Target: the bacterial iron-sulfur cluster assembly protein CyaY.

Target sequence: MNPSEFDSLADAMMERIARAVEESGADCDCEPKDAGVLELEFADGSRIVVNRHSAAREIWVAARSGGYHFRWNGSGWVDTRGGGELLAALSKLVSEQSNRAVVLR

Starting binder sequence: NNHPGLVFSPDQAQELMIVIGTMAEILEKNGNLDEEEEEELLDLLYALEDGEPDFVAKLARVWEKYSNRLSPEKREKYKTKFQELIAEAEAQQ

Predicted complex (target, then binder):
Amino acid sequence: MNPSEFDSLADAMMERIARAVEESGADCDCEPKDAGVLELEFADGSRIVVNRHSAAREIWVAARSGGYHFRWNGSGWVDTRGGGELLAALSKLVSEQSNRAVVLR
Amino acid sequence: NNHPGLVFSPDQAQELMIVIGTMAEILEKNGNLDEEEEEELLDLLYALEDGEPDFVAKLARVWEKYSNRLSPEKREKYKTKFQELIAEAEAQQ
Repeated sequence: MNPSEFDSLADAMMERIARAVEESGADCDCEPKDAGVLELEFADGSRIVVNRHSAAREIWVAARSGGYHFRWNGSGWVDTRGGGELLAALSKLVSEQSNRAVVLR
Repeated sequence: NNHPGLVFSPDQAQELMIVIGTMAEILEKNGNLDEEEEEELLDLLYALEDGEPDFVAKLARVWEKYSNRLSPEKREKYKTKFQELIAEAEAQQ
């Protein structure tokens, strides 16, 4: 995957994440930060941060439970350690930190 | 450095991941990192995520090697953040 193709796919996914969080009704604030970082802040002050790592061609997620890494497989962003699709994984992380069932679409 | 096996709380580890990951992306976009340099920055992030006992020594080496490639503003910001998080973890040991 060339850098331009990665940037395009990652930009689209970052925008989709922000929209999905807003539309989910999750009890968290979603805010773009410097360097293209997306920050989710929960009522208890905890955070989930979504960023890219261009050298690795990854989107990565820093949650309270740990770091998670996703790579484009031709049809979706999939956990590099076999954990499934990015929005499904992020739904689980958001649900854990909000103490509510949240589905990101 | 001389902090082998320093333990970070989940919140401290998350903040370190955010700073290291953001710094690595800035360095990648700013400069001509070769393949070995890219791997070194990834290695630092994984060392933190996997709880490797030599993480602080790796952080110090990465900082010495790469900090001059950051703007003065980012260099001061990240230096302060790293110092604060390490000091907090030390105080809790």

All structures and binding effects described here were computed rather than measured, and experiments could show something different.

## Trial 1: positions 19 and 92

The starting binder served as the first baseline. Its valine 19 (helix 1) was changed to isoleucine, and its glutamine 92 (helix 4) to arginine. Neither had a steady contact with the target.

According to the prediction, the mutations made the binder no better or worse at holding the target, so the baseline stayed. The new side chains made no steady contact either. The salt bridge from binder Lys29 to target Asp7 disappeared, suggesting that it mattered little.

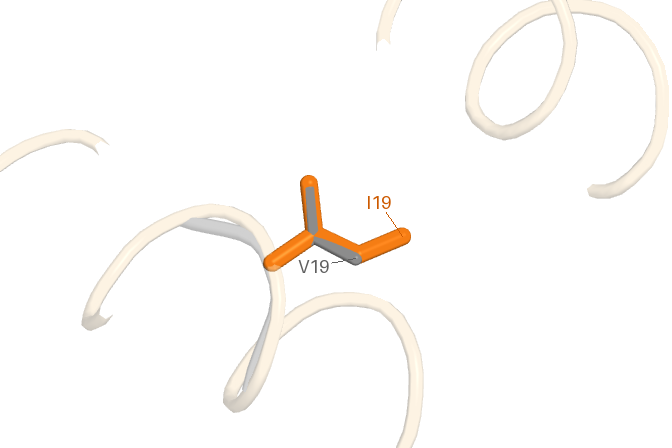
Valine 19 to isoleucine, with the old side chain gray and the new one orange; target residues are blue in close-ups, but none is near enough to be drawn here. Throughout, dashed lines are the polar contacts of just the one model drawn; the text counts only contacts that most of the models share.

## Trial 2: positions 22 and 49

Binder threonine 22 (helix 1) became leucine, and glutamate 49 (helix 2) became glutamine. Thr22 had only grazed target Ala35, Val37, Asn51 and Trp60, while Glu49 had rested against target His69 and hydrogen-bonded to it.

The variant underperformed the baseline in the model and was dropped. Leu22 packed against target Val37, and Gln49 hydrogen-bonded to target His69 and the Gly67 backbone. Binder Met17 and Glu25 lost some packing, however. The bulkier leucine may have displaced helix 1, or the negative charge at 49 may have been useful near target Arg81.

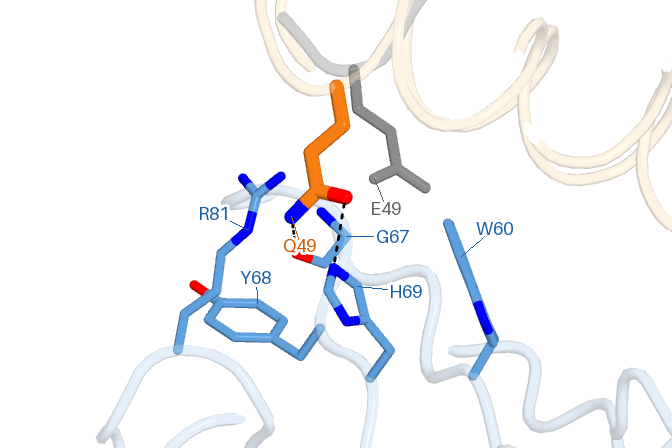
Glutamate 49 to glutamine, with target Trp60, Gly67, Tyr68, His69 and Arg81.

## Trial 3: positions 17 and 29

In binder helix 1, methionine 17 was changed to glutamine and lysine 29 to threonine. Met17 had lain against target Ala62 and Gly66, and Lys29 had paired with target Asp7.

Predicted affinity went down, and the mutations were not kept. Gln17 only brushed target Ala62, Gly66 and Gly67, and Thr29 scarcely reached target Ala35. The salt bridge from binder Asp11 to target Arg64 also broke. Since the Asp7 pairing had seemed dispensable, the likelier cause was a polar amide on a patch suited to greasy methionine.

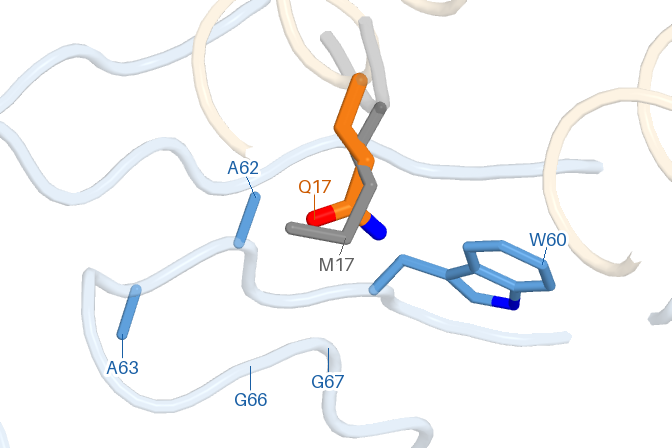
Methionine 17 to glutamine, with target Trp60, Ala62, Ala63, Gly66 and Gly67.

## Trial 4: positions 14 and 29

Binder glutamine 14 and lysine 29 were each changed to leucine. Gln14, in helix 1, had hydrogen-bonded to the backbone of target Arg47 and Ala62 and packed against Ala62 and Ala63. Lys29 had formed the salt bridge to target Asp7.

Here the mutations raised predicted binding, and the variant became the baseline. Leu14 nestled against target Arg47, Ala62 and Ala63, whereas Leu29 made no steady contact. Covering these alanines with a nonpolar side chain was probably worth more than the lost hydrogen bonds, though neither leucine was tested alone.

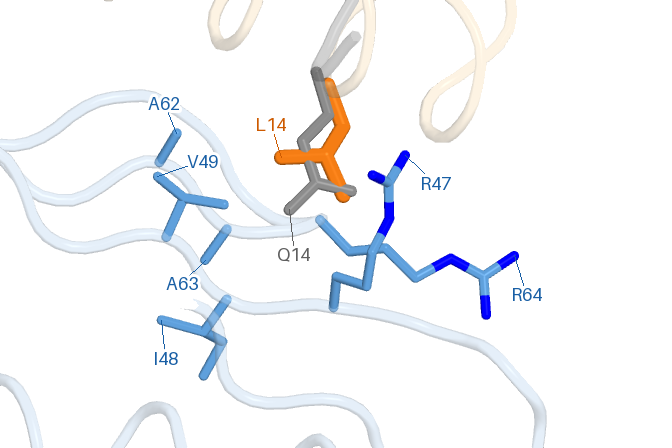
Glutamine 14 to leucine, with target Arg47, Ile48, Val49, Ala62, Ala63 and Arg64.

## Trial 5: positions 46 and 49

In binder helix 2, tyrosine 46 became leucine and glutamate 49 became tyrosine. Tyr46 had leaned on target His69 and Arg81. Glu49 had touched target Gly67 and hydrogen-bonded to His69.

The pair was a heavy loser for predicted binding and was discarded. Both new residues packed against target Trp60, and Tyr49 also met Gly67, but neither held His69. Binder Asp11 again lost target Arg64. Extra hydrophobic contact apparently could not replace the glutamate's charge and hydrogen bond.

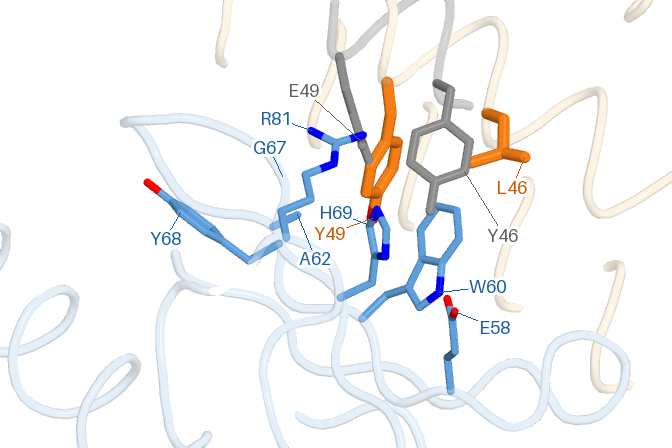
Glutamate 49 to tyrosine and tyrosine 46 to leucine, with target Trp60, Gly67, His69, Arg81 and their neighbors.

## Trial 6: positions 18 and 29

Binder isoleucine 18 was changed to phenylalanine, and leucine 29 to methionine. Ile18, in helix 1, had sat on Val49 in a target strand, while Leu29 had no steady partner.

Carrying these mutations, the design was predicted to be a weaker binder than the baseline, which was retained. Phe18 spread across target Lys33, Val37 and Val49, and Met29 reached target Ala35. Meanwhile binder Asp11, Met17 and Leu45 lost contacts with target Arg64, Gly66 and His53, respectively. The large ring may have gained its contacts by pushing the binder out of position.

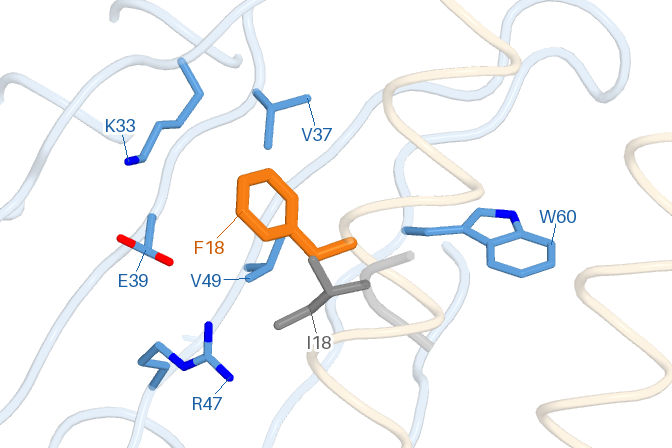
Isoleucine 18 to phenylalanine, with target Lys33, Val37, Glu39, Arg47, Val49 and Trp60.

## Trial 7: positions 21 and 28

In binder helix 1, glycine 21 became alanine and glutamate 28 became aspartate. Gly21 had lightly touched target Asn51, His53 and Trp60, and Glu28 had skimmed target Ser54 and Ala55.

According to the prediction, the mutations made the binder worse at holding the target, and they were dropped. Ala21 pressed on target Trp60, while Asp28 only grazed Ser54. Binder Glu25 lost its hold on target Arg52 and the Ser54 backbone. Where a helix passes this close, even an added methyl group may act as a wedge.

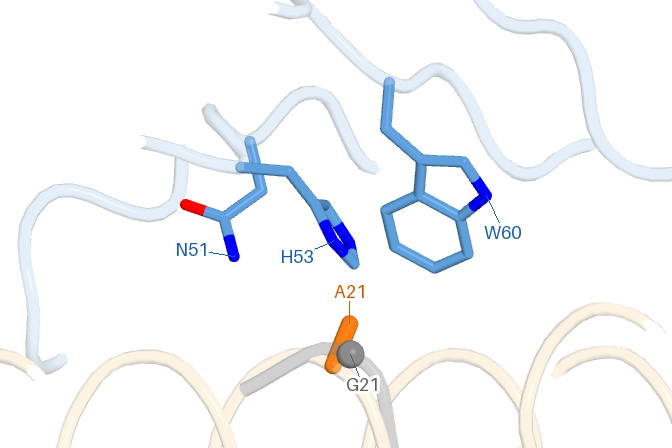
Glycine 21 to alanine, with target Asn51, His53 and Trp60.

## Trial 8: positions 18 and 28

Binder isoleucine 18 and glutamate 28 were each changed to leucine. Ile18 had packed against target Val49, and Glu28 had been at the fringe of target Ser54 and Ala55.

The variant fell short of the baseline in the model and was set aside. Leu18 moved from target Val49 to Val37, and Leu28 lay against target Ser54. Binder Asp11 swapped target Arg64 for Arg47, and binder Glu15 came near the like-charged target Glu39. Leucine and isoleucine are the same size, so the shift suggested that shape mattered at 18.

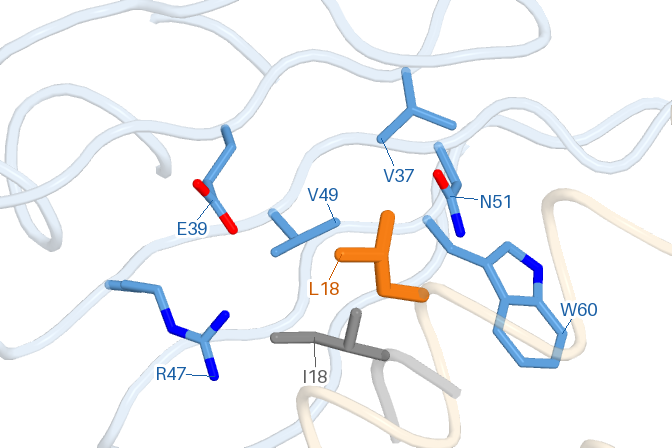
Isoleucine 18 to leucine, with target Val37, Glu39, Arg47, Val49, Asn51 and Trp60.

## Trial 9: positions 46 and 50

In binder helix 2, tyrosine 46 became tryptophan and aspartate 50 became lysine. Tyr46 had rested on target His69 and Arg81, and Asp50 had formed a salt bridge with that arginine.

Predicted affinity went down sharply, and the baseline stayed. Trp46 kept the tyrosine's partners, but Lys50 put a positive charge beside target Arg81. Binder Glu49 took over the salt bridge and no longer packed against target His69. Turning attraction into repulsion was the most plausible cause, although the larger ring may have contributed.

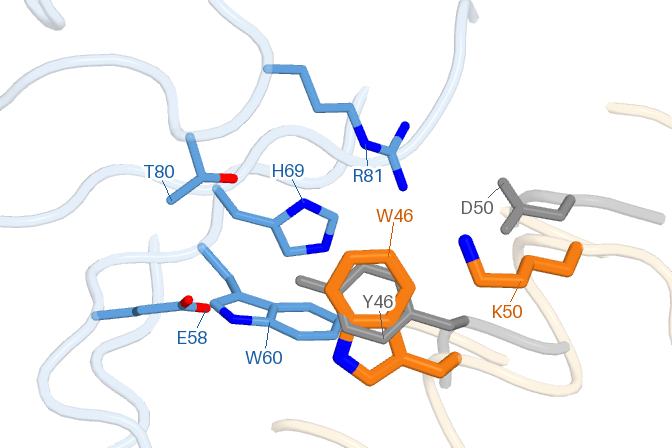
Tyrosine 46 to tryptophan and aspartate 50 to lysine, with target Glu58, Trp60, His69, Thr80 and Arg81.

## Trial 10: positions 25 and 46

Binder glutamate 25 (helix 1) was changed to aspartate, and tyrosine 46 to arginine. Glu25 had packed against target Arg52 and hydrogen-bonded to the side chain and backbone of Ser54. Tyr46 had lain against target His69 and Arg81.

Here the mutations raised predicted binding greatly, and both entered the baseline. Asp25 touched target Ala35 and hydrogen-bonded to Asn51, while Arg46 lay against target Trp60. Binder Leu14, Ile18 and Glu35 gained packing on target Arg64, Arg47 and Ala55, respectively. A shorter residue at 25 may have let helix 1 seat better, and arginine can interact favorably with an aromatic ring, but the two effects were not separated.

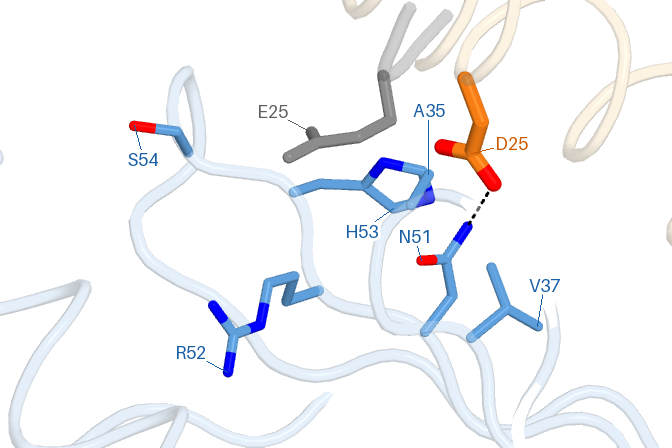
Glutamate 25 to aspartate, with target Ala35, Val37, Asn51, Arg52, His53 and Ser54.

## Trial 11: positions 14 and 18

Binder leucine 14 became phenylalanine, and isoleucine 18 became threonine. Leu14 had covered target Ala62, Ala63 and Arg64, and Ile18 had covered target Arg47 and Val49.

For predicted binding, this combination was a loser by a wide margin, and it was not kept. Phe14 packed against target Arg47, Ala62 and Ala63, while Thr18 retained only Val49. Binder Asp11 lost target Arg64, and binder Leu42 and Arg46 came off target Trp60. The ring may have been too bulky, and threonine too small and polar to stand in for isoleucine.

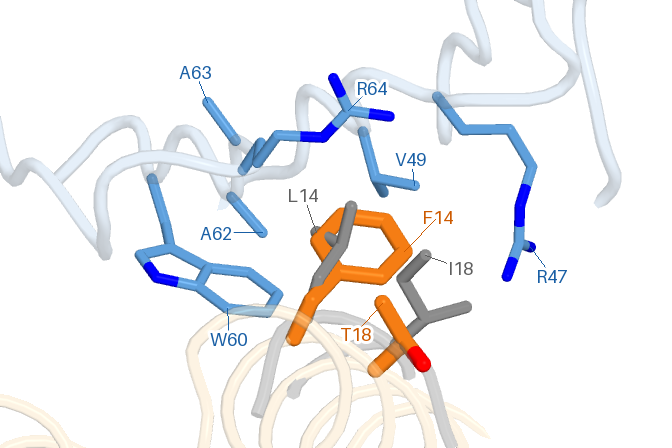
Leucine 14 to phenylalanine and isoleucine 18 to threonine, with target Arg47, Val49, Trp60, Ala62, Ala63 and Arg64.

## Trial 12: positions 18 and 38

Binder isoleucine 18 was changed to methionine, and glutamate 38 (helix 2) to lysine. Ile18 had packed against target Arg47 and Val49. Glu38 had touched target Ala55 and hydrogen-bonded to the backbone of Ser54 and Ala55.

With these mutations, the design was expected to be a far weaker binder than the baseline, and it was discarded. The model could not place it reliably, so there were no contacts to explain the result. Chemically, lysine cannot accept hydrogen bonds from backbone amides as glutamate can, and flexible methionine lacks isoleucine's compact shape.

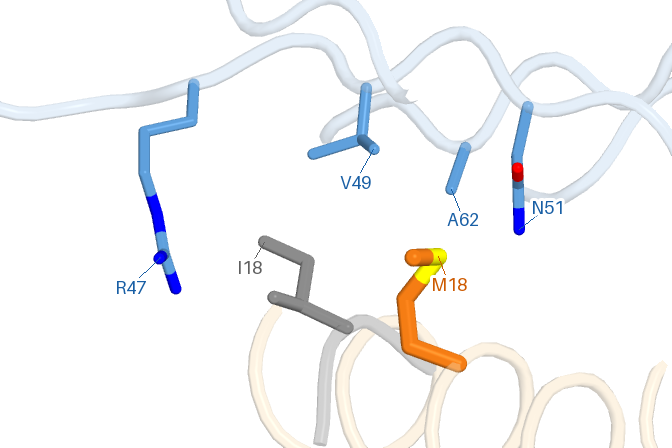
Isoleucine 18 to methionine, with target Arg47, Val49, Asn51 and Ala62.

## Trial 13: positions 15 and 49

Binder glutamates 15 and 49 were each changed to serine. Glu15, in helix 1, had formed a salt bridge with target Arg47, and Glu49 had held target Gly67 and His69.

According to the prediction, the binder became much worse at holding the target, so the baseline stayed. Again, the modelled complex was too uncertain to interpret. Serine is short and uncharged, so the pair probably removed a polar anchor from each main binding helix.

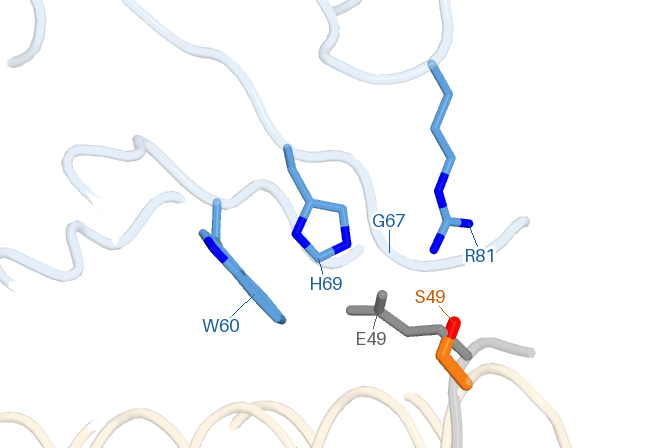
Glutamate 49 to serine, with target Trp60, Gly67, His69 and Arg81.

## Trial 14: positions 24 and 25

In binder helix 1, alanine 24 became proline and aspartate 25 became threonine. Ala24 had no steady target contact, while Asp25 had touched target Ala35 and hydrogen-bonded to Asn51.

The variant outperformed the baseline in the model and replaced it. Thr25 kept the aspartate's partners and added target Val37, a natural match for its methyl group. The backbone of binder Gly21 now hydrogen-bonded to target Asn51 and His53. Binder Met17 reached target Trp60 as binder Leu42 and Arg46 left it. Pro24 made no steady contact, but may have bent the helix and freed backbone groups for the target.

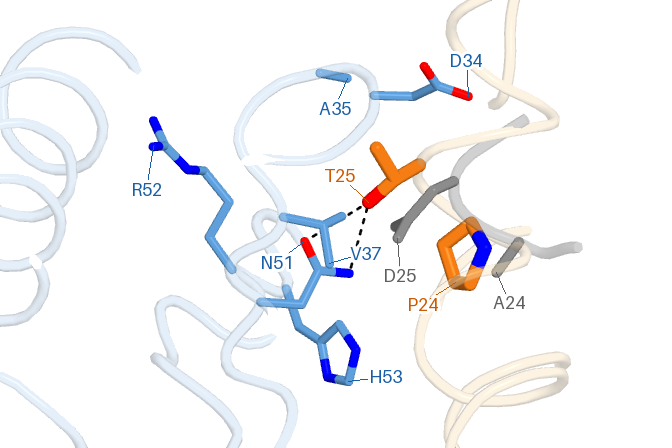
Aspartate 25 to threonine and alanine 24 to proline, with target Asp34, Ala35, Val37, Asn51, Arg52 and His53.

## Trial 15: positions 25 and 83

Binder threonine 25 was changed to proline, and glutamine 83 (helix 4) to glutamate. Thr25 had packed against target Ala35 and Val37 and hydrogen-bonded to Asn51. Gln83 had no steady partner.

Predicted affinity stayed about the same, and the mutations were not adopted. Pro25 rested against target Asn51 without the hydrogen bond, and Glu83 made no steady contact. Binder Pro24 gained target His53, and binder Lys81 was no longer near the like-charged target Arg47. Compact size at 25 may have mattered more than the hydrogen bond, or these gains offset its loss.

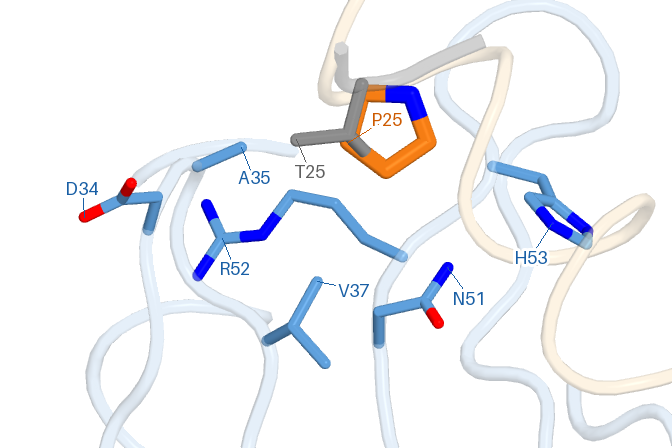
Threonine 25 to proline, with target Asp34, Ala35, Val37, Asn51, Arg52 and His53.

## Trial 16: positions 28 and 35

Binder glutamate 28 became arginine, and glutamate 35 (helix 2) became aspartate. Glu28 had no steady contact in this baseline. Glu35 had touched target Ala55 and formed a salt bridge with Arg57.

Here the mutations kept predicted binding steady, and the baseline was unchanged. Arg28 only brushed target Ser54 and Ala55. Asp35 kept target Ala55 but lost the salt bridge, and binder Glu39 also came against Ala55. This edge of the interface appeared tolerant of charge changes.

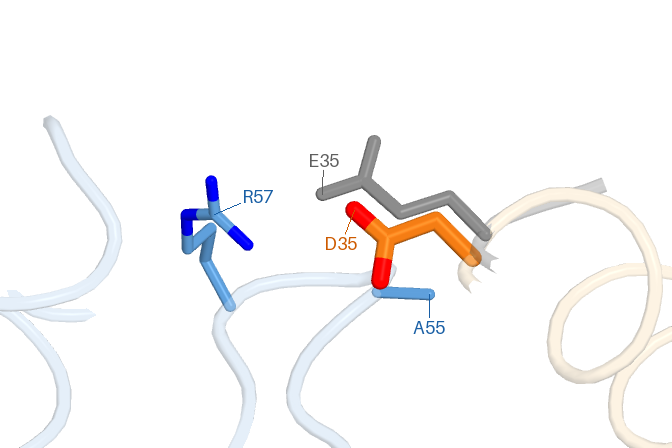
Glutamate 35 to aspartate, with target Ala55 and Arg57.

## The final design

The best design came from trial 14 and was predicted to bind far better than the start, with a confidently modelled interface. It carried glutamine 14 to leucine, alanine 24 to proline, glutamate 25 to threonine, lysine 29 to leucine and tyrosine 46 to arginine.

Final sequence: NNHPGLVFSPDQALELMIVIGTMPTILELNGNLDEEEEEELLDLLRALEDGEPDFVAKLARVWEKYSNRLSPEKREKYKTKFQELIAEAEAQQ

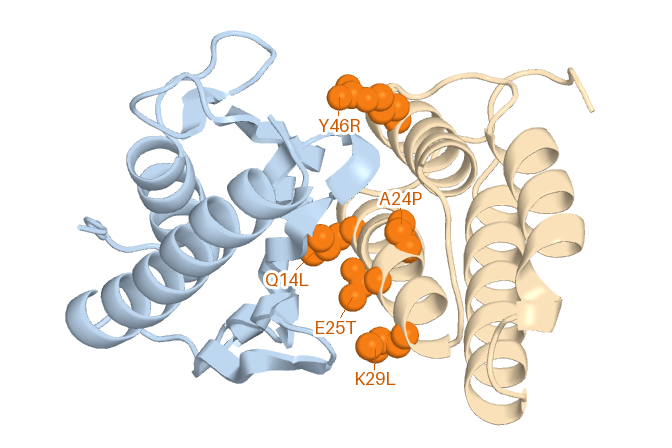
The whole final complex, with the target pale blue, the binder pale orange and the side chains that differ from the start as orange spheres.

## What the predictions favor

Mutations came in pairs, so preferences at single positions are inferences. Along binder helix 1, the predictions favor medium-sized nonpolar side chains: Leu14 on target Ala62 to Arg64, Met17 on target Trp60, Ala62 and Gly66, and Ile18 on target Arg47 and Val49. Every variant that replaced Ile18 fared worse. Further along, they favor a close approach, with binder Gly21 offering its backbone to target Asn51 and His53, and a compact residue such as threonine following Pro24.

Around this core, the predictions favor acidic binder residues: Asp11 for target Arg64, Glu15 for Arg47, Glu38 for the Ser54 and Ala55 backbone, Glu49 for His69 and Trp60, and Asp50 for Arg81. Binder Leu42 and Leu45 add packing on target His53 and Trp60. Arg46 arrived with the large gain, but its contact did not last, so its role is uncertain.

The predictions argue against aromatic rings at binder positions 14 and 18, polar residues at 17 and 18, added bulk at 21, lysine at 38 or 50, and removing the glutamate at 49. Added contacts alone were a poor guide, since several variants gained packing at the mutated site while losing their hold elsewhere.